Side-chain substitutions in a minibinder against UreG

A phenylalanine on a strand, with aspartates close by, marks this site on the urease accessory protein UreG from Micrococcus luteus. The binder is a helical protein of 77 residues. All structures and binding outcomes described here are computed predictions, not laboratory measurements.

Target sequence: MDPVIIGIGGPVGAGKTQLVERLTRAMSEEISMAAITNDIYTIEDAKILSRTSVLPEERIVGIETGGCPHTAIREDTSMNEAAIEQLKARFPDLQVIFVESGGDNLSATFSPELVDFSIYIIDVAQGEKIPRKAGQGMIKSDLFIVNKTDLAPYVGADLSVMESDSKVFRKDRPFAFTNLKTDEGLDVVMDWIRNDVLMADLG

Starting binder: MRRLSRREFDRLLRELSGLGELARKFFRFLARVGEVDDEVIDIIEGMREDPENRRYYRRRLRKKVFRVKLRLRRRRR

Modelled complex:
């Protein structure tokens, strides 16, 4: 069985690691899952997942990239490919592997040879205008997430404007508005995984 | 605009029989909604003719299904 590889990109602080934690908590009893994290000098995101996620530690692989972290998911994916093969060999029932990008990159993209689907997540504090700036992560990702929606009034962002801009610039590609502290909007992401990634709704 | 004959449908489905239930499920969906085009046929034949790259063709088929599902949602409202 070949697991589906879901890349999670976006800037530092947007909620990439929390997204993995919340999704695995909500879905790991129904879907066999693993996670790979990328970081320049540490494996701290892997340690955070080990403490907070319901996933056993052996299903979480931290990669210390030692350089430009987006090179590890774009031009030289060898470390991530090795981690994927290690996880597949150890857990032959895997259905989903999350690959979290490292670093602070508003346009983070993944090599199409590494991932099957990509999620690009931002938080509302990064600006109301991010959807209309039409960066590659926002435009080309298979799912776009605007997180921390509870912060919108405090940063002067209008969520309806962000939604309208997302519709214009993403056309038919999906997006979700979430608060990962409360799991508001997480059901949209979960349904996307079930139906658009794993295709469970095909009869 | 091309509809599959029953013979073509059965042949393509047989070509998928050794390639996993998921690929057959994808093909049945595409056939049901009238979206088996030349790209889909090329993917199926690639999986049969190029077994060393079957994962590549399964990815392409999954992404084709994803794109078709998005297109169908747009047309509904």
């Amino acid at each position: 069985m070949d697991p589906v590889i879901i890349g999670i990109g976006g800037p530092v602080g947007a909620g990439k690691t929390q997204l993995v934690e919340r999704l695995t908590r909500a879905m790991s009893e129904e879907i066999s899952m693993a996670a790979i994290t990328n970081d320049i000098y540490t494996i701290e995101d892997a340690k955070i997942l080990s403490r907070t996620s319901v996933l056993p530690e052996e299903r979480i692989v931290g990669i210390e990239t030692g350089g430009c972290p987006h090179t590890a998911i774009r031009e030289d994916t060898s470390m991530n490919e090795a981690a994927i093969e290690q996880l597949k060999a150890r857990f032959p029932d895997l259905q989903v592997i999350f690959v979290e990008s490292g670093g602070d990159n508003l346009s983070a993209t993944f090599s199409p040879e590494l991932v099957d689907f990509s999620i690009y997540i931002i938080d509302v504090a990064q600006g109301e205008k991010i959807p209309r700036k039409a960066g590659q992560g926002m435009i080309k990702s298979d799912l776009f997430i605007v997180n921390k929606t509870d912060l919108a009034p405090y940063v002067g962002a209008d969520l309806s404007v962000m939604e309208s801009d997302s519709k214009v610039f993403r056309k038919d590609r999906p997006f979700a508005f979430t608060n990962l502290k409360t799991d508001e909007g997480l059901d949209v992401v979960m349904d996307w995984i079930r139906n658009d990634v794993l295709m469970a709704d095909l009869g | 605009m091309r509809r599959l004959s029953r013979r073509e449908f059965d042949r393509l489905l047989r070509e998928l029989s050794g390639l996993g239930e998921l690929a057959r499920k994808f093909f049945r969906f595409l056939a049901r909604v009238g979206e088996v085009d030349d790209e889909v046929i090329d993917i199926i034949e690639g999986m049969r003719e190029d077994p060393e790259n079957r994962r590549y063709y399964r990815r392409r088929l999954r992404k084709k299904v994803f794109r078709v599902k998005l297109r169908l949602r747009r047309r509904r409202r």

At the start, binder helix 4 lays R62, K63 and F66 against target F117, and its basic side chains pair with target D2, D116, D142, D196 and D201. Helix 2 meets the target's C-terminal tail at M199 and L202. Each candidate is made from, and compared with, the template, meaning the best design so far. Residues belong to the binder unless assigned to the target.

1. For the Y56D, K63R and R74A candidate, the predicted affinity improves. R63 does what the lysine did, hydrogen bonding to the backbone of target D116, resting on target F117 and forming a salt bridge with target D142. A74 still touches target D172, and position 56 makes no lasting contact. Nearby, R59 gains a backbone hydrogen bond to target V115, and R62 reaches target V4. Arginine's broader charged group may seat the helix better, but no substitution is isolated. This candidate becomes the template.

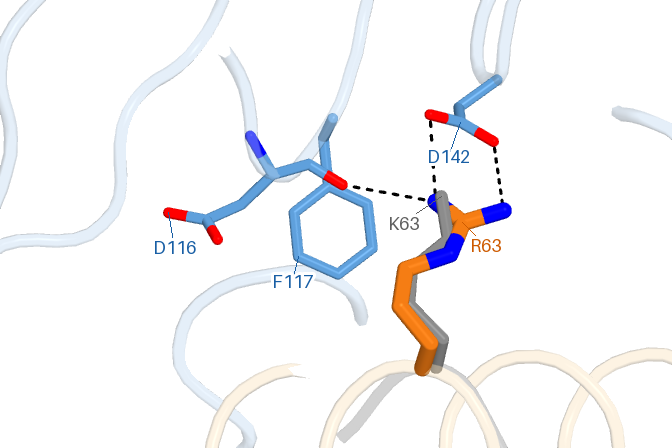
K63R beside target D116, F117 and D142, with the old side chain in gray, the new one in orange and target residues in blue. Only one of the repeated predictions is pictured each time, with dashes for its possible hydrogen bonds; the discussion ignores those that don't recur across predictions.

2. The predicted effect of F29L, R63K and R73G on binding is strongly negative. The binder can no longer be placed reliably on the target. In the template, F29 lies against target L202 and R73 pairs with target D196. Lysine at 63 already supported an interface in the starting design, so suspicion falls more on the smaller side chain at 29 and on the glycine, which removes a charge and tends to loosen helices.

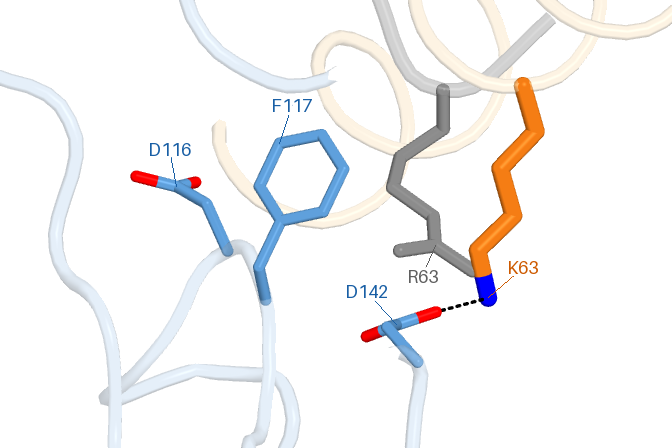
R63K with target D116, F117 and D142.

3. After K25E, M47L and F66Y, the modelled affinity is about the same. Y66 keeps the ring's packing against target F117, D142 and D196 and adds hydrogen bonds to target W192 and the backbone of target D142. However, E25 only grazes target L202, and R58 loses its salt bridge to target D2. Position 47 stays out of contact. Gains and losses may cancel, and the template is kept.

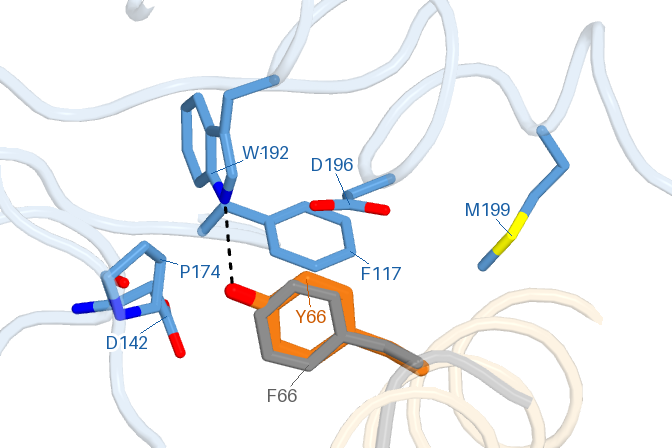
F66Y among target F117, D142, W192 and D196.

4. With R59K, R63H and V65R, binding is predicted to worsen greatly, and no dependable bound arrangement emerges. The template's R59 hydrogen bonds to the target backbone at P112, E113 and V115 and pairs with target D116, a network that lysine could hardly reproduce. Histidine at 63 is shorter and mostly uncharged, while R65 brings a charge to a hydrophobic contact with target M199. Any of these could contribute.

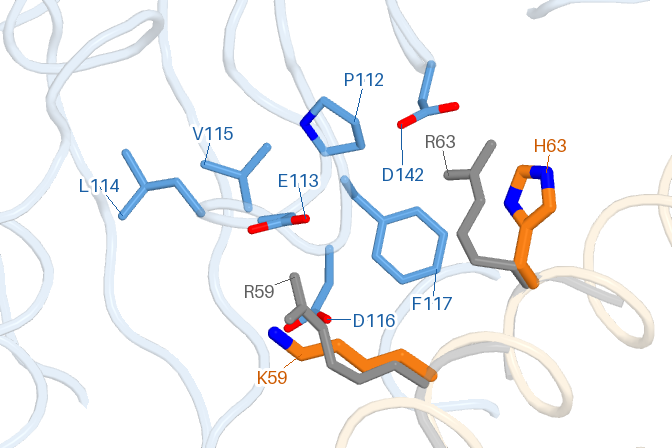
R59K and R63H, laid onto the template's pose, near target P112 to F117 and D142.

5. Against the target, the F26M, R54A and R55E candidate is predicted to perform on par with the template. The charge reversal at 55 trades a salt bridge with target D2 for one with target K88, leaving a like charge nearby either way. M26 keeps target L202 but loses target M199, as K69 also does, while F66 gains target W192. Position 54 has no steady partner. The exchanges appear to balance, and none is carried forward.

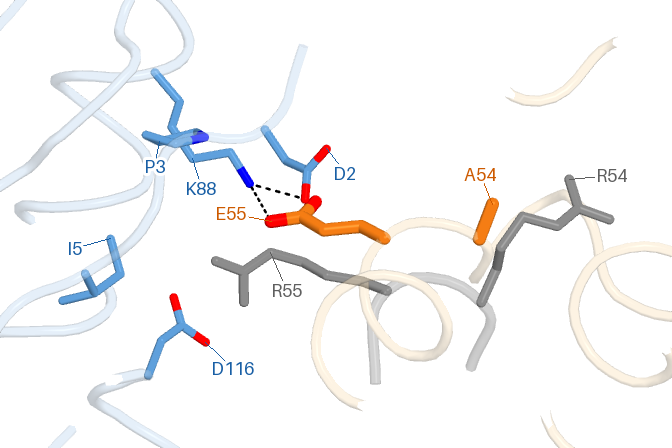
R55E and R54A near target D2, K88 and D116.

6. Following F29D, R58V and K69T, the complex shows severely impaired binding in the prediction, with no trustworthy placement of the binder. Aspartate is a poor replacement for a ring that packs against target L202, and valine cannot renew R58's salt bridge to target D2. Threonine lacks the reach and charge with which K69 engages target N195, D196 and D201. The damage may be spread across all three positions.

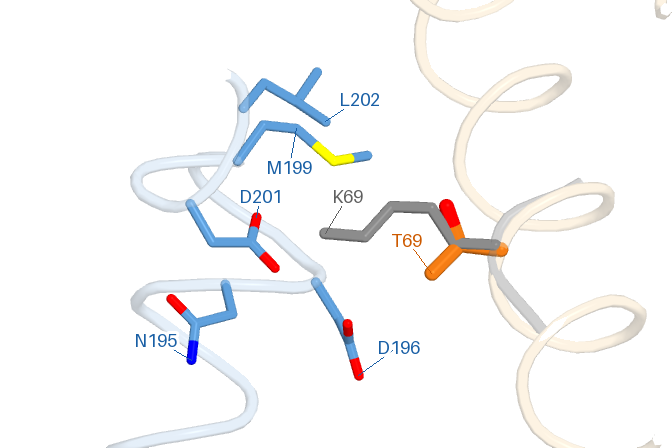
K69T, superimposed on the template's pose, with target N195, D196, M199 and D201.

7. For the D42A, R55E and V65A candidate, the computed affinity declines sharply, and the binding mode becomes uncertain. D42 has no regular target contact in the template, and R55E was tolerated in candidate 5. That points tentatively to V65A, which leaves less hydrophobic surface to meet target M199, although an effect of D42A on the binder's own fold cannot be excluded.

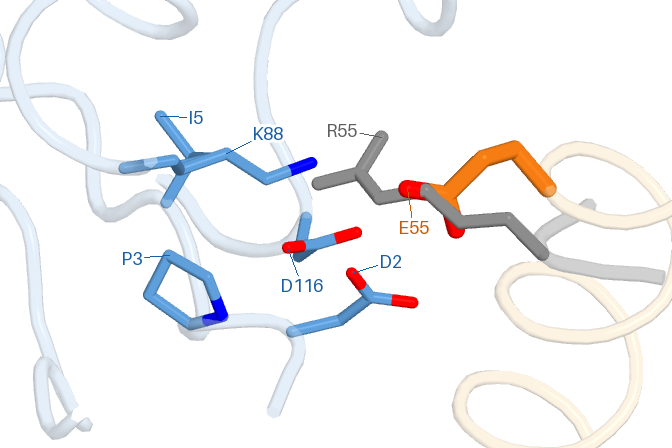
R55E with target D2, P3, I5 and K88.

8. The modelled effect of R55N, R59I and V65W is strongly negative, with no well-defined complex to inspect. Asparagine gives up the charge that pairs with target D2. Isoleucine can supply neither R59's hydrogen bonds to the target backbone nor its salt bridge to target D116. Tryptophan is hydrophobic, but may be too bulky for valine's place beside target M199.

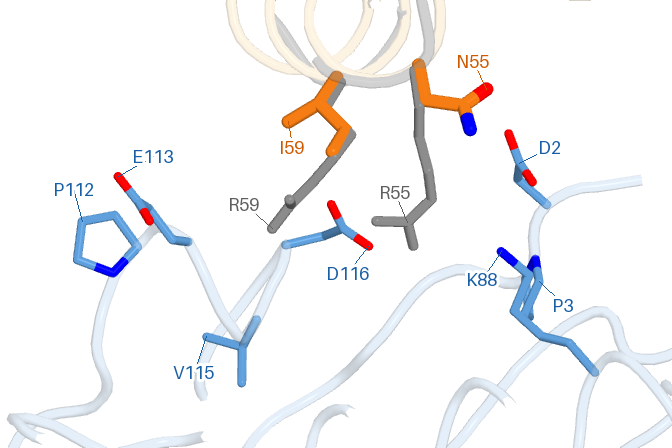
R59I and R55N, laid onto the template's pose, near target D2, K88, E113 and D116.

9. After R63P, F66Y and K69E, the expected affinity is far lower, and the binder finds no convincing position. F66Y was tolerated in candidate 3, making the other two likelier causes. Proline removes the salt bridge to target D142 and probably distorts helix 4. Glutamate at 69 would face target D196 and D201, turning attraction into repulsion.

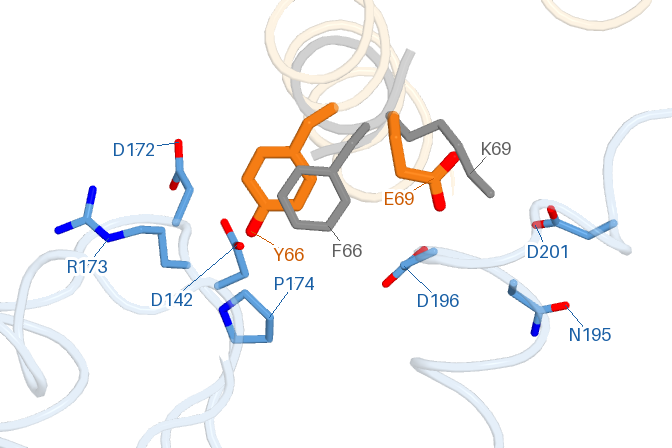
K69E and F66Y, overlaid on the template's pose, with target D142, N195, D196 and D201.

10. With F26M, R32E and R55E, predicted binding improves. E55 now lies against target M1 and D2 and hydrogen bonds to the latter's backbone, despite their like charges. R58 shifts from target D2 to target M1, F66 gains target W192, and R59 loses some backbone hydrogen bonds. M26 touches only target L202. Candidate 5 shared F26M and R55E without a gain, so the difference lies in adding R32E, keeping R54, or both. Neither position contacts the target steadily, which suggests an indirect effect. This candidate becomes the template.

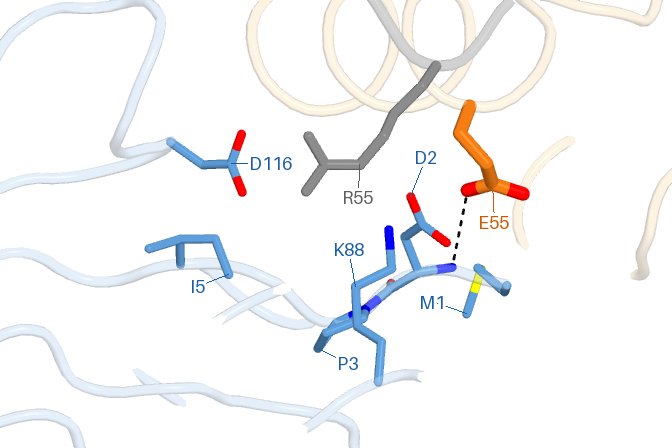
R55E beside target M1, D2, P3 and K88.

11. The S17E, G20P and V65A candidate is predicted to perform much worse than the template. A65 still touches target M199, P20 gains contact with target D2, and E17 has no partner. E55 loses its hold on target D2 and pairs with target K88, while R58 returns to target D2. Proline may reshape its loop, and alanine may cover the methionine less well, but their effects cannot be separated.

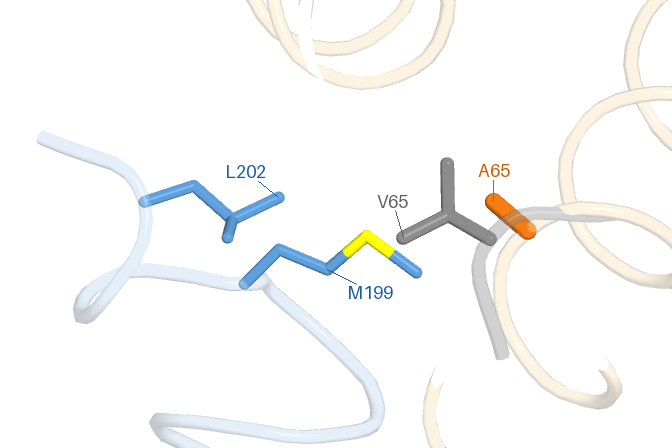
V65A with target M199 and L202.

12. Following F9Y, K64L and R76A, the complex shows essentially unchanged predicted binding. Position 9 in helix 1 and positions 64 and 76 in helix 4 make no persistent target contact before or after substitution. Even the main binding helix seems to accept changes to side chains outside the interface. The template stays.

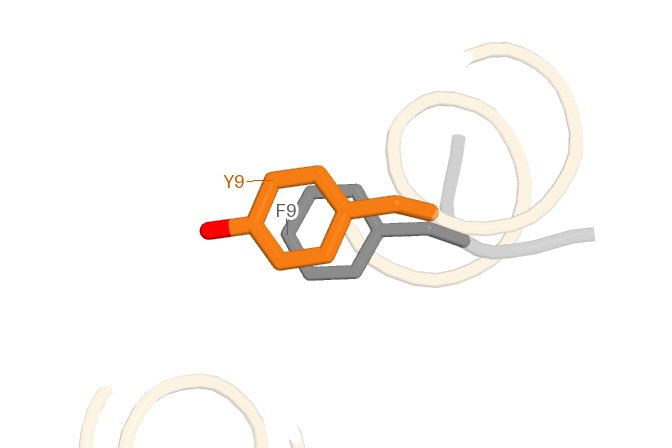
F9Y, with no target residue near enough to be drawn.

13. For the A23V, E52G and V65A candidate, the modelled affinity declines steeply. A65 scarcely reaches target M199, and positions 23 and 52 remain out of contact. E55 again leaves target D2 for target K88, and K25 loses target G203. Every candidate carrying V65A so far has fared badly, each with different companions. This suggests that alanine is too small here, though it has not been tested alone.

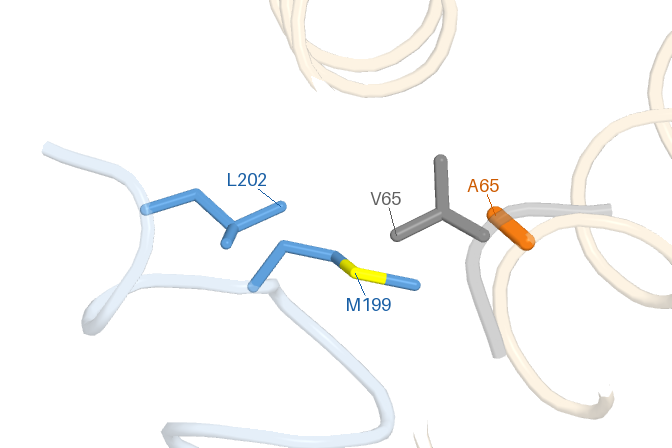
V65A next to target M199 and L202.

14. The computed effect of R58W, R63H and F66M is strongly negative, and the binder's placement is unresolved. In the template, R58 touches target M1, while R63 and F66 both meet target F117 and D142, with the ring also reaching target W192 and D196. Removing the arginine and the aromatic ring together plausibly undermines the centre of the interface.

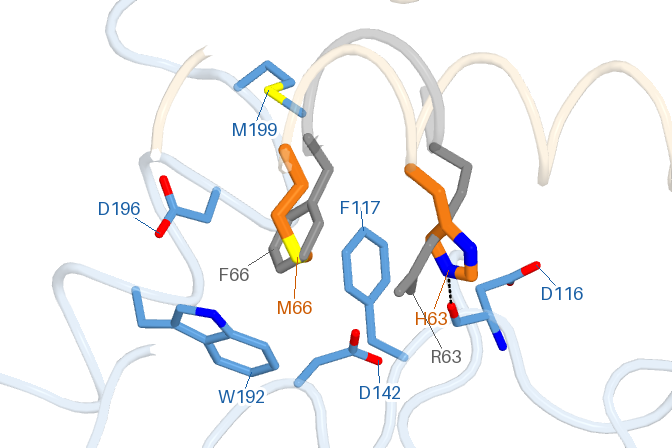
F66M and R63H among target D116, F117, D142, W192 and D196.

15. After A23V, R58A and V65L, the predicted affinity is about the same. L65 keeps target M199 and extends to target L202, so a modestly larger aliphatic side chain appears to fit. V23 picks up target M1 as A58 nearly lets go of it, and R59 loses its packing against target D116. R58 seems dispensable in this setting. The template is retained.

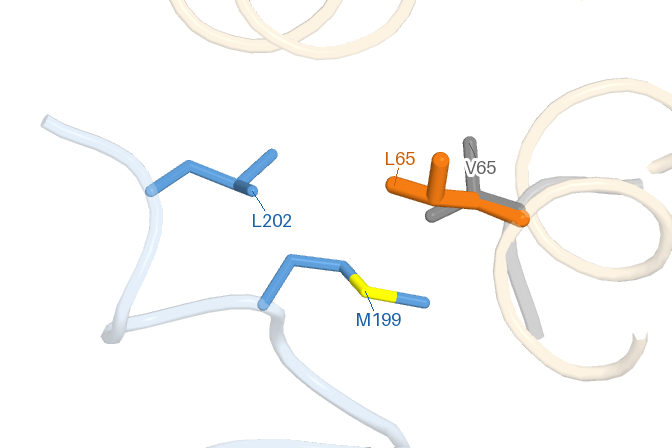
V65L with target M199 and L202.

16. With K25N, E55R and V68A, binding is expected to hold roughly level. N25 stays against target L202 and hydrogen bonds to its backbone, but no longer touches target G203. R55 restores the salt bridge to target D2, R59 regains backbone bonds to target P112 and V115, and R58 leaves target M1. Position 68 has no partner. Either charge appears workable at 55, and the template is unchanged.

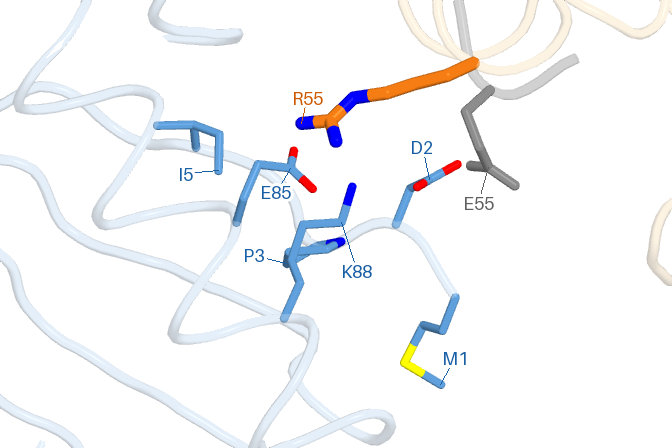
E55R near target M1, D2, E85 and K88.

17. Against the target, the R58W, R63M and A74Y candidate is predicted to perform worse than the template. W58 keeps contact with target M1, and Y74 touches target K171 as well as target D172. M63 still rests on target F117, but loses the salt bridge to target D142 and the backbone hydrogen bond to target D116. Those polar losses are the likeliest cause, and the added packing does not appear to compensate.

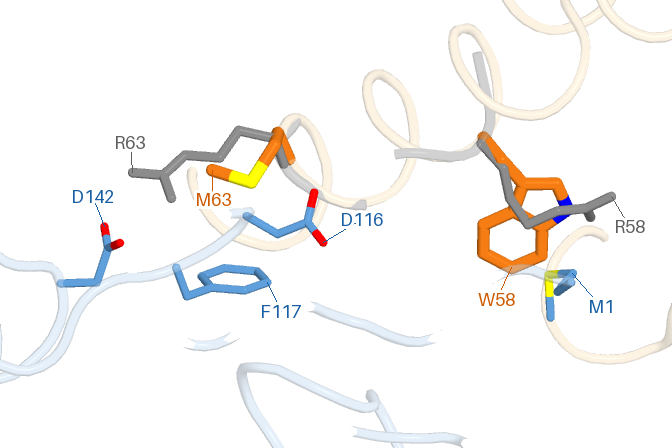
R63M and R58W with target M1, D116, F117 and D142.

18. Following F29L, K69F and L70R, the modelled complex shows greatly impaired binding, without a reliable bound geometry. Phenylalanine cannot replace K69's salt bridge to target D201 or its hydrogen bond to the backbone of target N195. L29 offers less surface to target L202. L70 only brushes target D172, R173 and P174, where arginine would meet both charges. The loss of K69 is a plausible cause, but is not isolated.

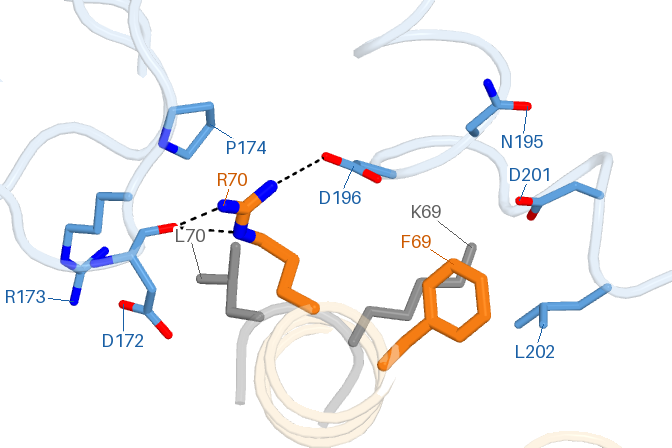
K69F and L70R, laid onto the template's pose, near target D172, R173, N195, D196 and D201.

The best design overall is candidate 10, which is predicted to bind far better than the start. It carries F26M, R32E, R55E, Y56D, K63R and R74A.

Final binder: MRRLSRREFDRLLRELSGLGELARKMFRFLAEVGEVDDEVIDIIEGMREDPENREDYRRRLRRKVFRVKLRLRARRR

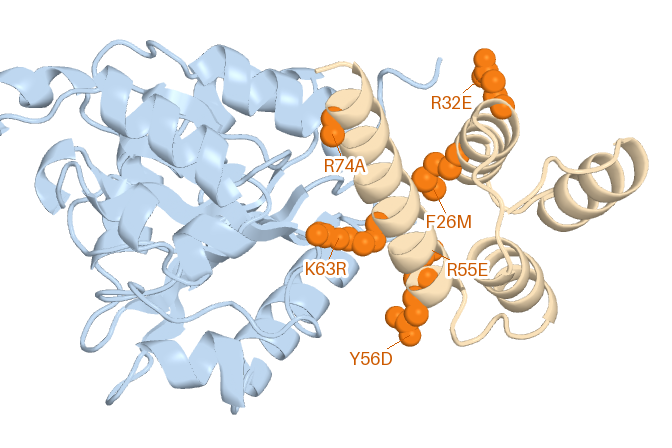
The whole final complex, with the target in pale blue, the binder in pale orange and side chains that differ from the start as orange spheres.

The predictions favor a helix that presents long, basic side chains around an aromatic ring. R59 pairs with target D116, R63 with target D142, K69 with target D201 and R73 with target D196. R62 and R63 both pack against target F117 and hydrogen bond to the target backbone. Position 66 suits phenylalanine, with tyrosine tolerated, in the patch formed by target F117, D142, W192 and D196.

At the target's tail, the predictions favor hydrophobic cover: valine or leucine at 65 against target M199, and phenylalanine at 29 with methionine or phenylalanine at 26 against target L202. Positions 25, 55 and 58 appear more permissive.

Because the substitutions come in groups, the warnings are inferences. Predicted binding is poorer in candidates that replace R59, R63, K69 or F29, that make position 65 tiny, bulky or charged, or that put proline or glycine into helix 4.